Side-chain substitutions in a minibinder against a STAS/SEC14 domain protein

The starting design was a 69-residue minibinder that laid two helices against a largely helical surface of its target, a STAS/SEC14 domain-containing protein from Polyangiaceae. All structures and effects on binding described here were a prediction model's estimates, and none was measured.

Target sequence: MSDFSDRSYATTEEPDVLIGHYIGEVTAADVQRMAVVQKEFSANRTHLFLVIDLHRVTNLTSEARRAASAEPPDPSVPTHGTAVVGASFHLRVMMTMFFRAAKLLGRVSDFPVRFFDDMAPARRWFDERRRELGLRR

Starting binder sequence: MMTKKEEKEKKLKELKKKLKEIILEFFNEALEIAKKMPDKEKAREFVIDVKNFLYEIALAYLEEFKKKN

On the binder's first helix, K18, L19, I22 and F26 covered a hydrophobic stretch of the target formed by M97, A101, L104 and L105. E25 and E29 paired with target R100, and I33 rested on F89. On the second helix, F46, V50 and F53 met the target's surface from F89 to F98, while D49 hydrogen-bonded to H90. Farther along, E56 lay against target S62, and Y61 and E64 reached R107.

Each mutant carried one substitution and was compared with the parent, the best design up to that point. Substituted positions always belong to the binder, and the residues they touched belong to the target.

L19M replaced a leucine that rested against L105. Predicted binding was greatly reduced. The mutant could not be placed on the target with confidence, so its contacts offered no explanation. Methionine is also hydrophobic, but the branched, less flexible leucine may have been better at holding this part of the binder in shape.

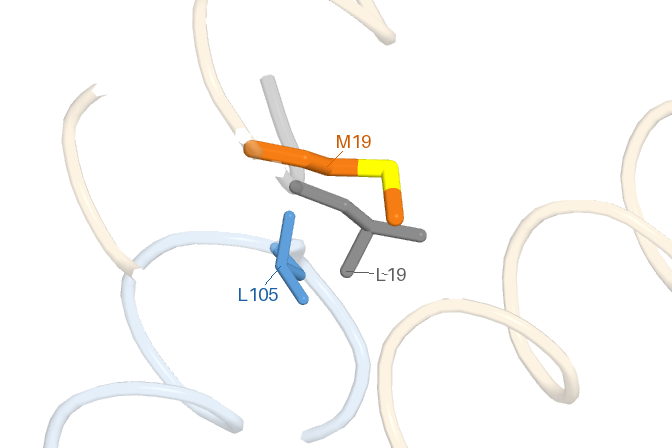
L19M is shown near target L105, with the old side chain in gray, the new one in orange and the target in blue. Each close-up shows one of several predicted models, with close polar atoms joined by dashes; the text counts only contacts that most of the models share.

A60H put an imidazole ring in place of a methyl group that only grazed S69. The mutant scored level with the parent and was not kept. Histidine made fuller contact with S69, so there seemed to be room for a larger side chain, though no reward for it.

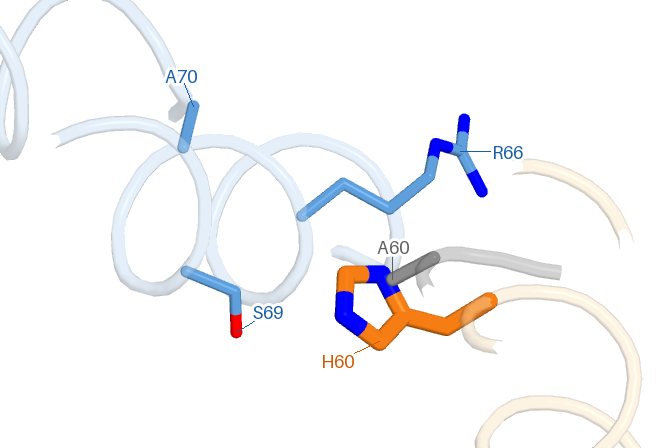
A60H is shown with target R66, S69 and A70.

Y61D exchanged a tyrosine lying against L105 and R107 for a small acid. This mutant was far inferior by the score, and no reliable bound arrangement emerged. Although aspartate might seem a natural partner for arginine, it probably could not replace a broad ring that covered both a leucine and the arginine's long side chain.

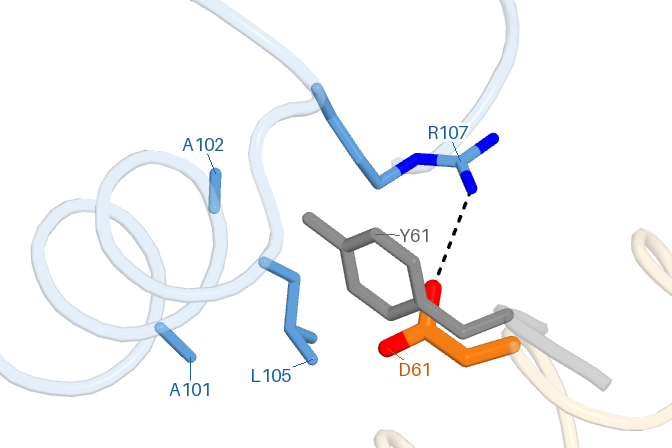
Y61D is shown with target A101, A102, L105 and R107.

E56D shortened an acidic side chain that had leaned on S62 alone. The mutant was a better predicted binder and became the parent. Aspartate hydrogen-bonded to S62, lay against R65 and R66, and formed salt bridges with both arginines. Since the charge was the same, the gain probably came from placement, with the shorter chain holding its carboxylate where all three residues could reach it.

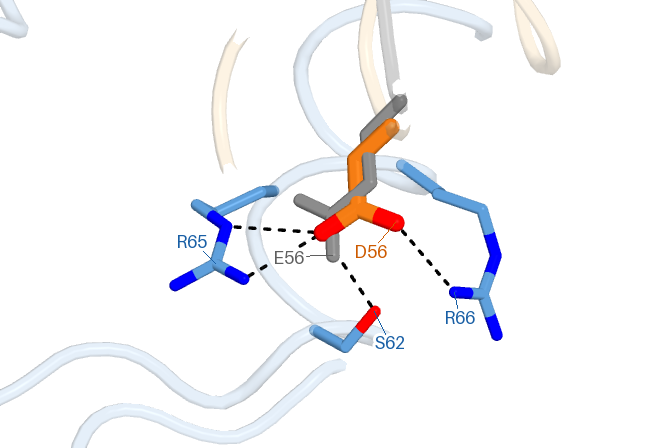
E56D is shown with target S62, R65 and R66.

E64N substituted a neutral amide for the glutamate that formed a salt bridge with R107. Predicted binding was improved, and the new parent carried E56D/E64N. Asparagine gave up the ion pair but hydrogen-bonded to the backbone of S69 and nestled against A70. Unlike a carboxylate, an amide can donate hydrogen bonds, and a short link to the target's main chain may have been worth more than a flexible salt bridge.

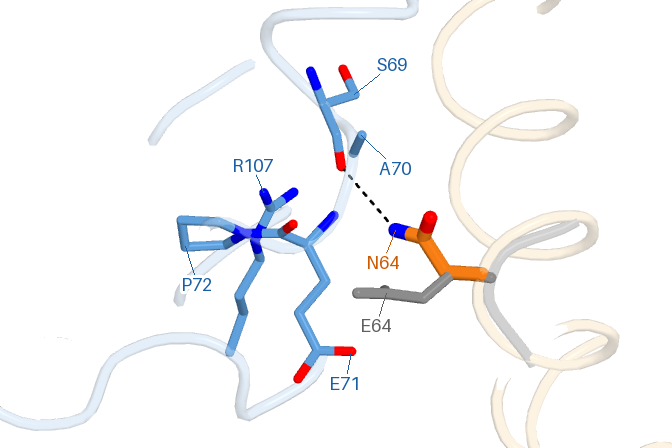
E64N is shown with target S69, A70, E71, P72 and R107.

A60G removed a methyl group that, in this parent, pressed on R66 and S69. The mutant scored above the parent, and E56D/A60G/E64N was carried forward. Glycine only brushed R66, S69 and A70, but its binder neighbors gained contacts: the backbone of I57 hydrogen-bonded to S69, and Y61 settled against the same serine. Glycine usually costs a helix some stability, yet here it may have let the two helices sit closer. Because histidine had been tolerated earlier, this looked more like a particular benefit of glycine than a general penalty on size.

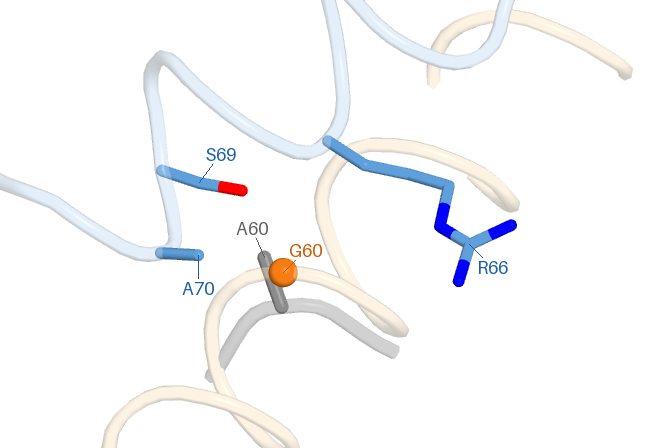
A60G is shown with target R66, S69 and A70.

E63Q neutralized a glutamate that lay just within reach of R66 and A70. Predicted binding was essentially unchanged, and the parent stood. Glutamine rested on A70, while binder I33 lost its contact with F89. The charge at position 63 apparently contributed little.

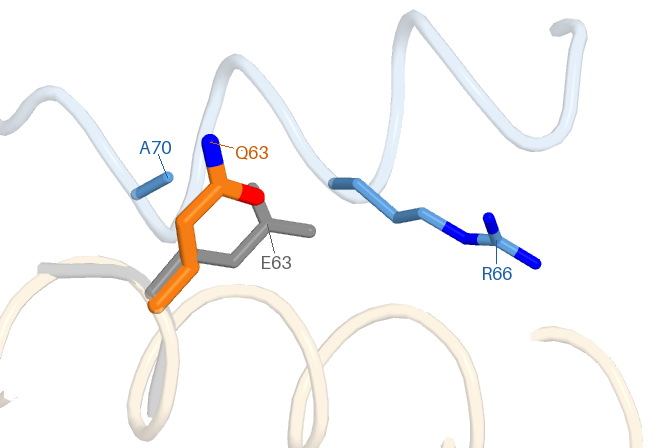
E63Q is shown with target R66 and A70.

D56T replaced the aspartate that now hydrogen-bonded to S62, paired with R65 and lay against R66. The mutant scored far below the parent. Threonine still touched all three residues but made neither the hydrogen bond nor the salt bridge, and a new contact between binder M37 and F89 did not compensate. Together with E56D, this suggested that the site needed both a negative charge and the right reach.

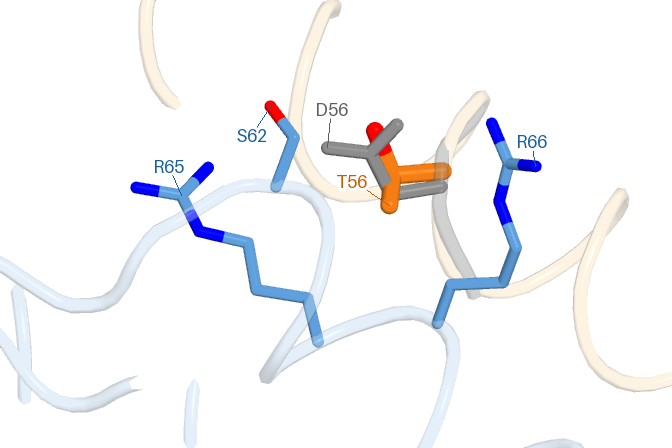
D56T is shown with target S62, R65 and R66.

F46M put a flexible chain in place of the ring that sat on F89, H90 and V93. The score could not separate the two designs, so the parent remained. Methionine kept only the H90 contact, but binder M37 met F89 and may have made up part of the loss.

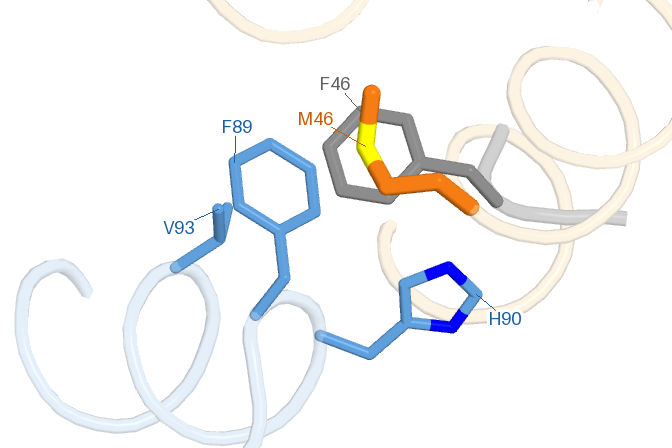
F46M is shown with target F89, H90 and V93.

E63P introduced proline where glutamate lightly touched R66 and A70. It was a poorer predicted binder. Proline made no lasting contact, and the adjacent N64 lost its packing on A70 and its backbone hydrogen bond, which in this parent also went to A70. Binder M37 again reached F89. Lacking an amide hydrogen, proline probably distorted the helix and displaced its neighbor.

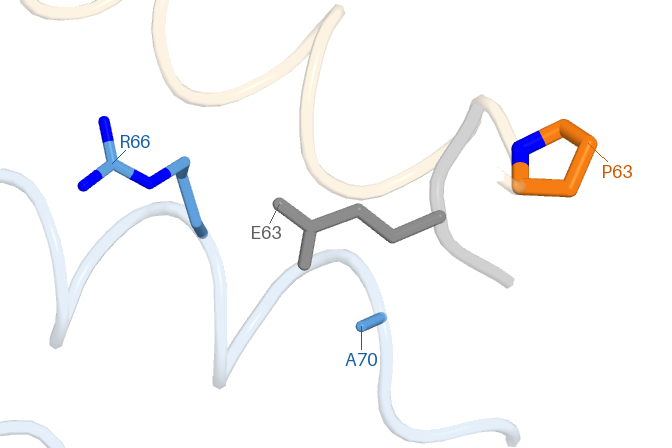
E63P is shown with target R66 and A70.

K67M removed the charge of a lysine that formed a salt bridge with E71. This mutant scored about the same as the parent and was set aside. Methionine lay against A70 instead, so an ion pair at the rim and a small nonpolar contact seemed to be of similar value.

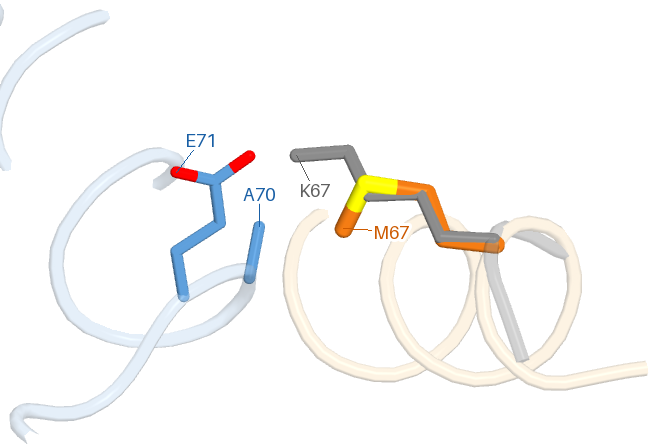
K67M is shown with target A70 and E71.

E45D shortened a glutamate that had only glancing contact with H90. It left predicted binding much as it was and was not adopted. Aspartate had no persistent partner on the target. The shortening that had helped at position 56 probably did nothing here because no group of partners lay close by.

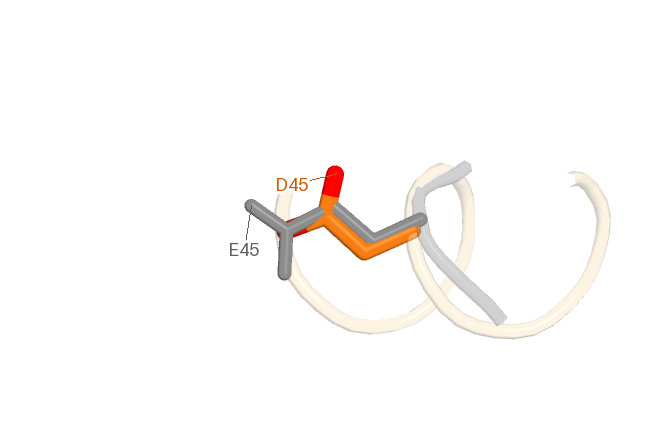
E45D is shown with no target residue near enough to be drawn.

E63Y placed a large aromatic side chain at the position that skirted R66 and A70. The mutant was neither superior nor inferior by the score, and glutamate was retained. Tyrosine hardly reached A70. Position 63 thus appeared to accept varied side chains as long as they preserved the helix.

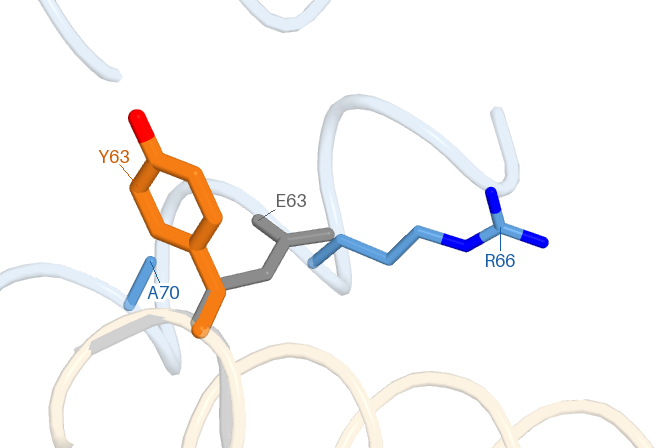
E63Y is shown with target R66 and A70.

F46Y added a hydroxyl to the ring lying on F89, H90 and V93. Predicted binding was reduced. Tyrosine held F89 and V93 but lost H90, and binder I33 came away from F89, although binder L19, D49 and F53 gained contacts with L105, H90 and M97, respectively. Methionine had also lost contacts here without penalty, so the likelier cause was the hydroxyl itself, a polar extension that found no hydrogen-bond partner on the target.

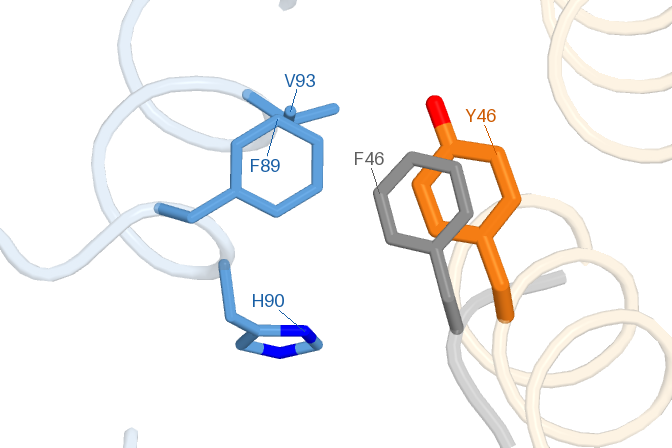
F46Y is shown with target F89, H90 and V93.

E25Q converted one of the two glutamates paired with R100 into an amide. The mutant scored on a par with the parent, which was kept. Glutamine scarcely touched R100, but binder E29 was still available and may have made a second salt bridge dispensable.

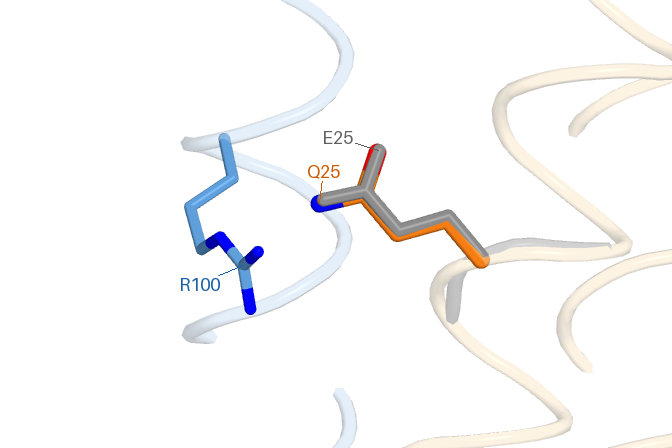
E25Q is shown with target R100.

A30T enlarged an alanine at the fringe of M97. No real difference in predicted binding followed, and alanine stayed. Threonine was just as marginal a contact. Elsewhere, binder L19 and D49 packed against L105 and H90, and I33 left F89, shifts that apparently mattered little in sum.

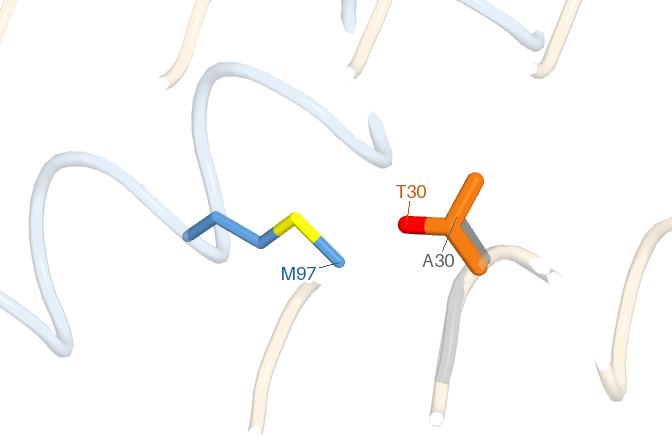
A30T is shown with target M97.

F26W enlarged the ring seated among M97, R100, A101 and L104. The mutant was inferior by the score. Tryptophan touched the same four residues, and binder D49, L54 and Y61 gained contacts with M94, M97 and A101, respectively. However, the salt bridge from binder E25 to R100 and the hydrogen bond from the I57 backbone to S69 were lost. Since E25Q had been tolerated, the salt bridge alone was an unlikely cause. The larger ring may instead have shifted the binder and disturbed the fit at S69.

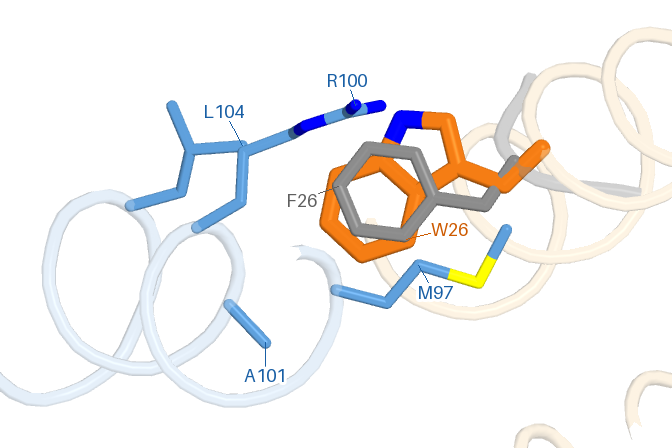
F26W is shown with target M97, R100, A101 and L104.

I57L moved the side-chain branch of the residue whose backbone hydrogen-bonded to S69. Predicted binding was about equal, and the parent was retained. Leucine lost that hydrogen bond but reached F98, and binder D49 gained contact with M94. The added packing may have offset the lost bond.

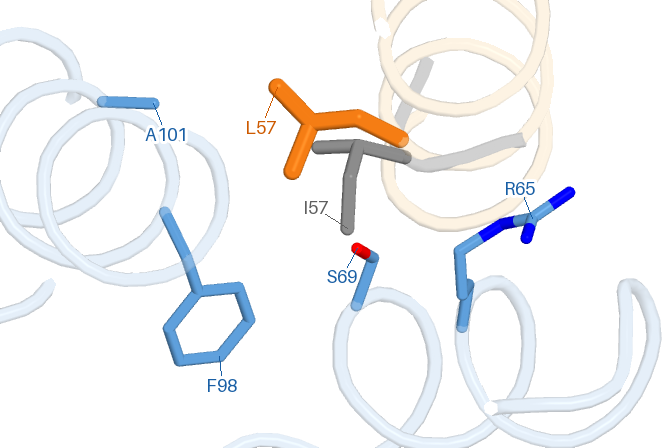
I57L is shown with target R65, S69, F98 and A101.

The best design overall was E56D/A60G/E64N, which scored far above the starting design and had a confidently predicted interface.

Final binder sequence: MMTKKEEKEKKLKELKKKLKEIILEFFNEALEIAKKMPDKEKAREFVIDVKNFLYDIALGYLENFKKKN

Its three substitutions lay along one face of the second helix, opposite the target's segment from S62 to A70. In the final model, N64 hydrogen-bonded to both the A70 backbone and R107.

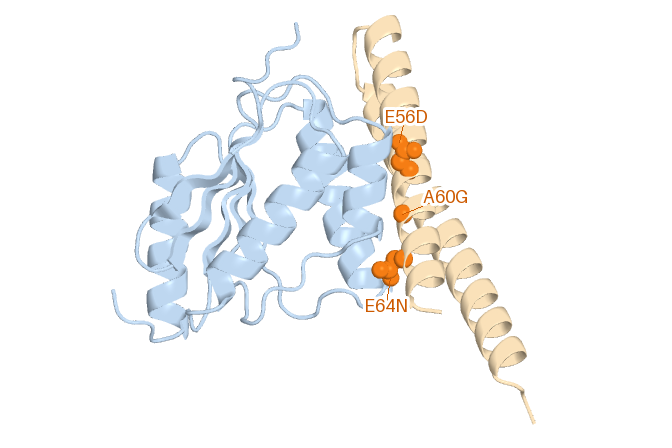
The final complex is shown with the target in pale blue, the binder in pale orange and the side chains of E56D/A60G/E64N as orange spheres.

For this target, the predictions favored a hydrophobic core bordered by short, well-placed polar groups. The core drew on binder I22, F26, V50, F53 and Y61 to cover the target from M94 to L105, although I22, V50 and F53 were never varied. Leucine was preferred at 19, phenylalanine at 26, tyrosine at 61, and phenylalanine or methionine at 46. Beside the core, the models favored aspartate at 56 for target S62, R65 and R66, glycine at 60 opposite S69, and asparagine at 64 for the backbone around A70. Positions 25, 30, 45, 57 and 67 tolerated the changes tried. The choices to avoid, by prediction, were methionine at 19, a larger ring at 26, a hydroxyl on the ring at 46, loss of the charge at 56, a small acid at 61 and proline in the helix at 63.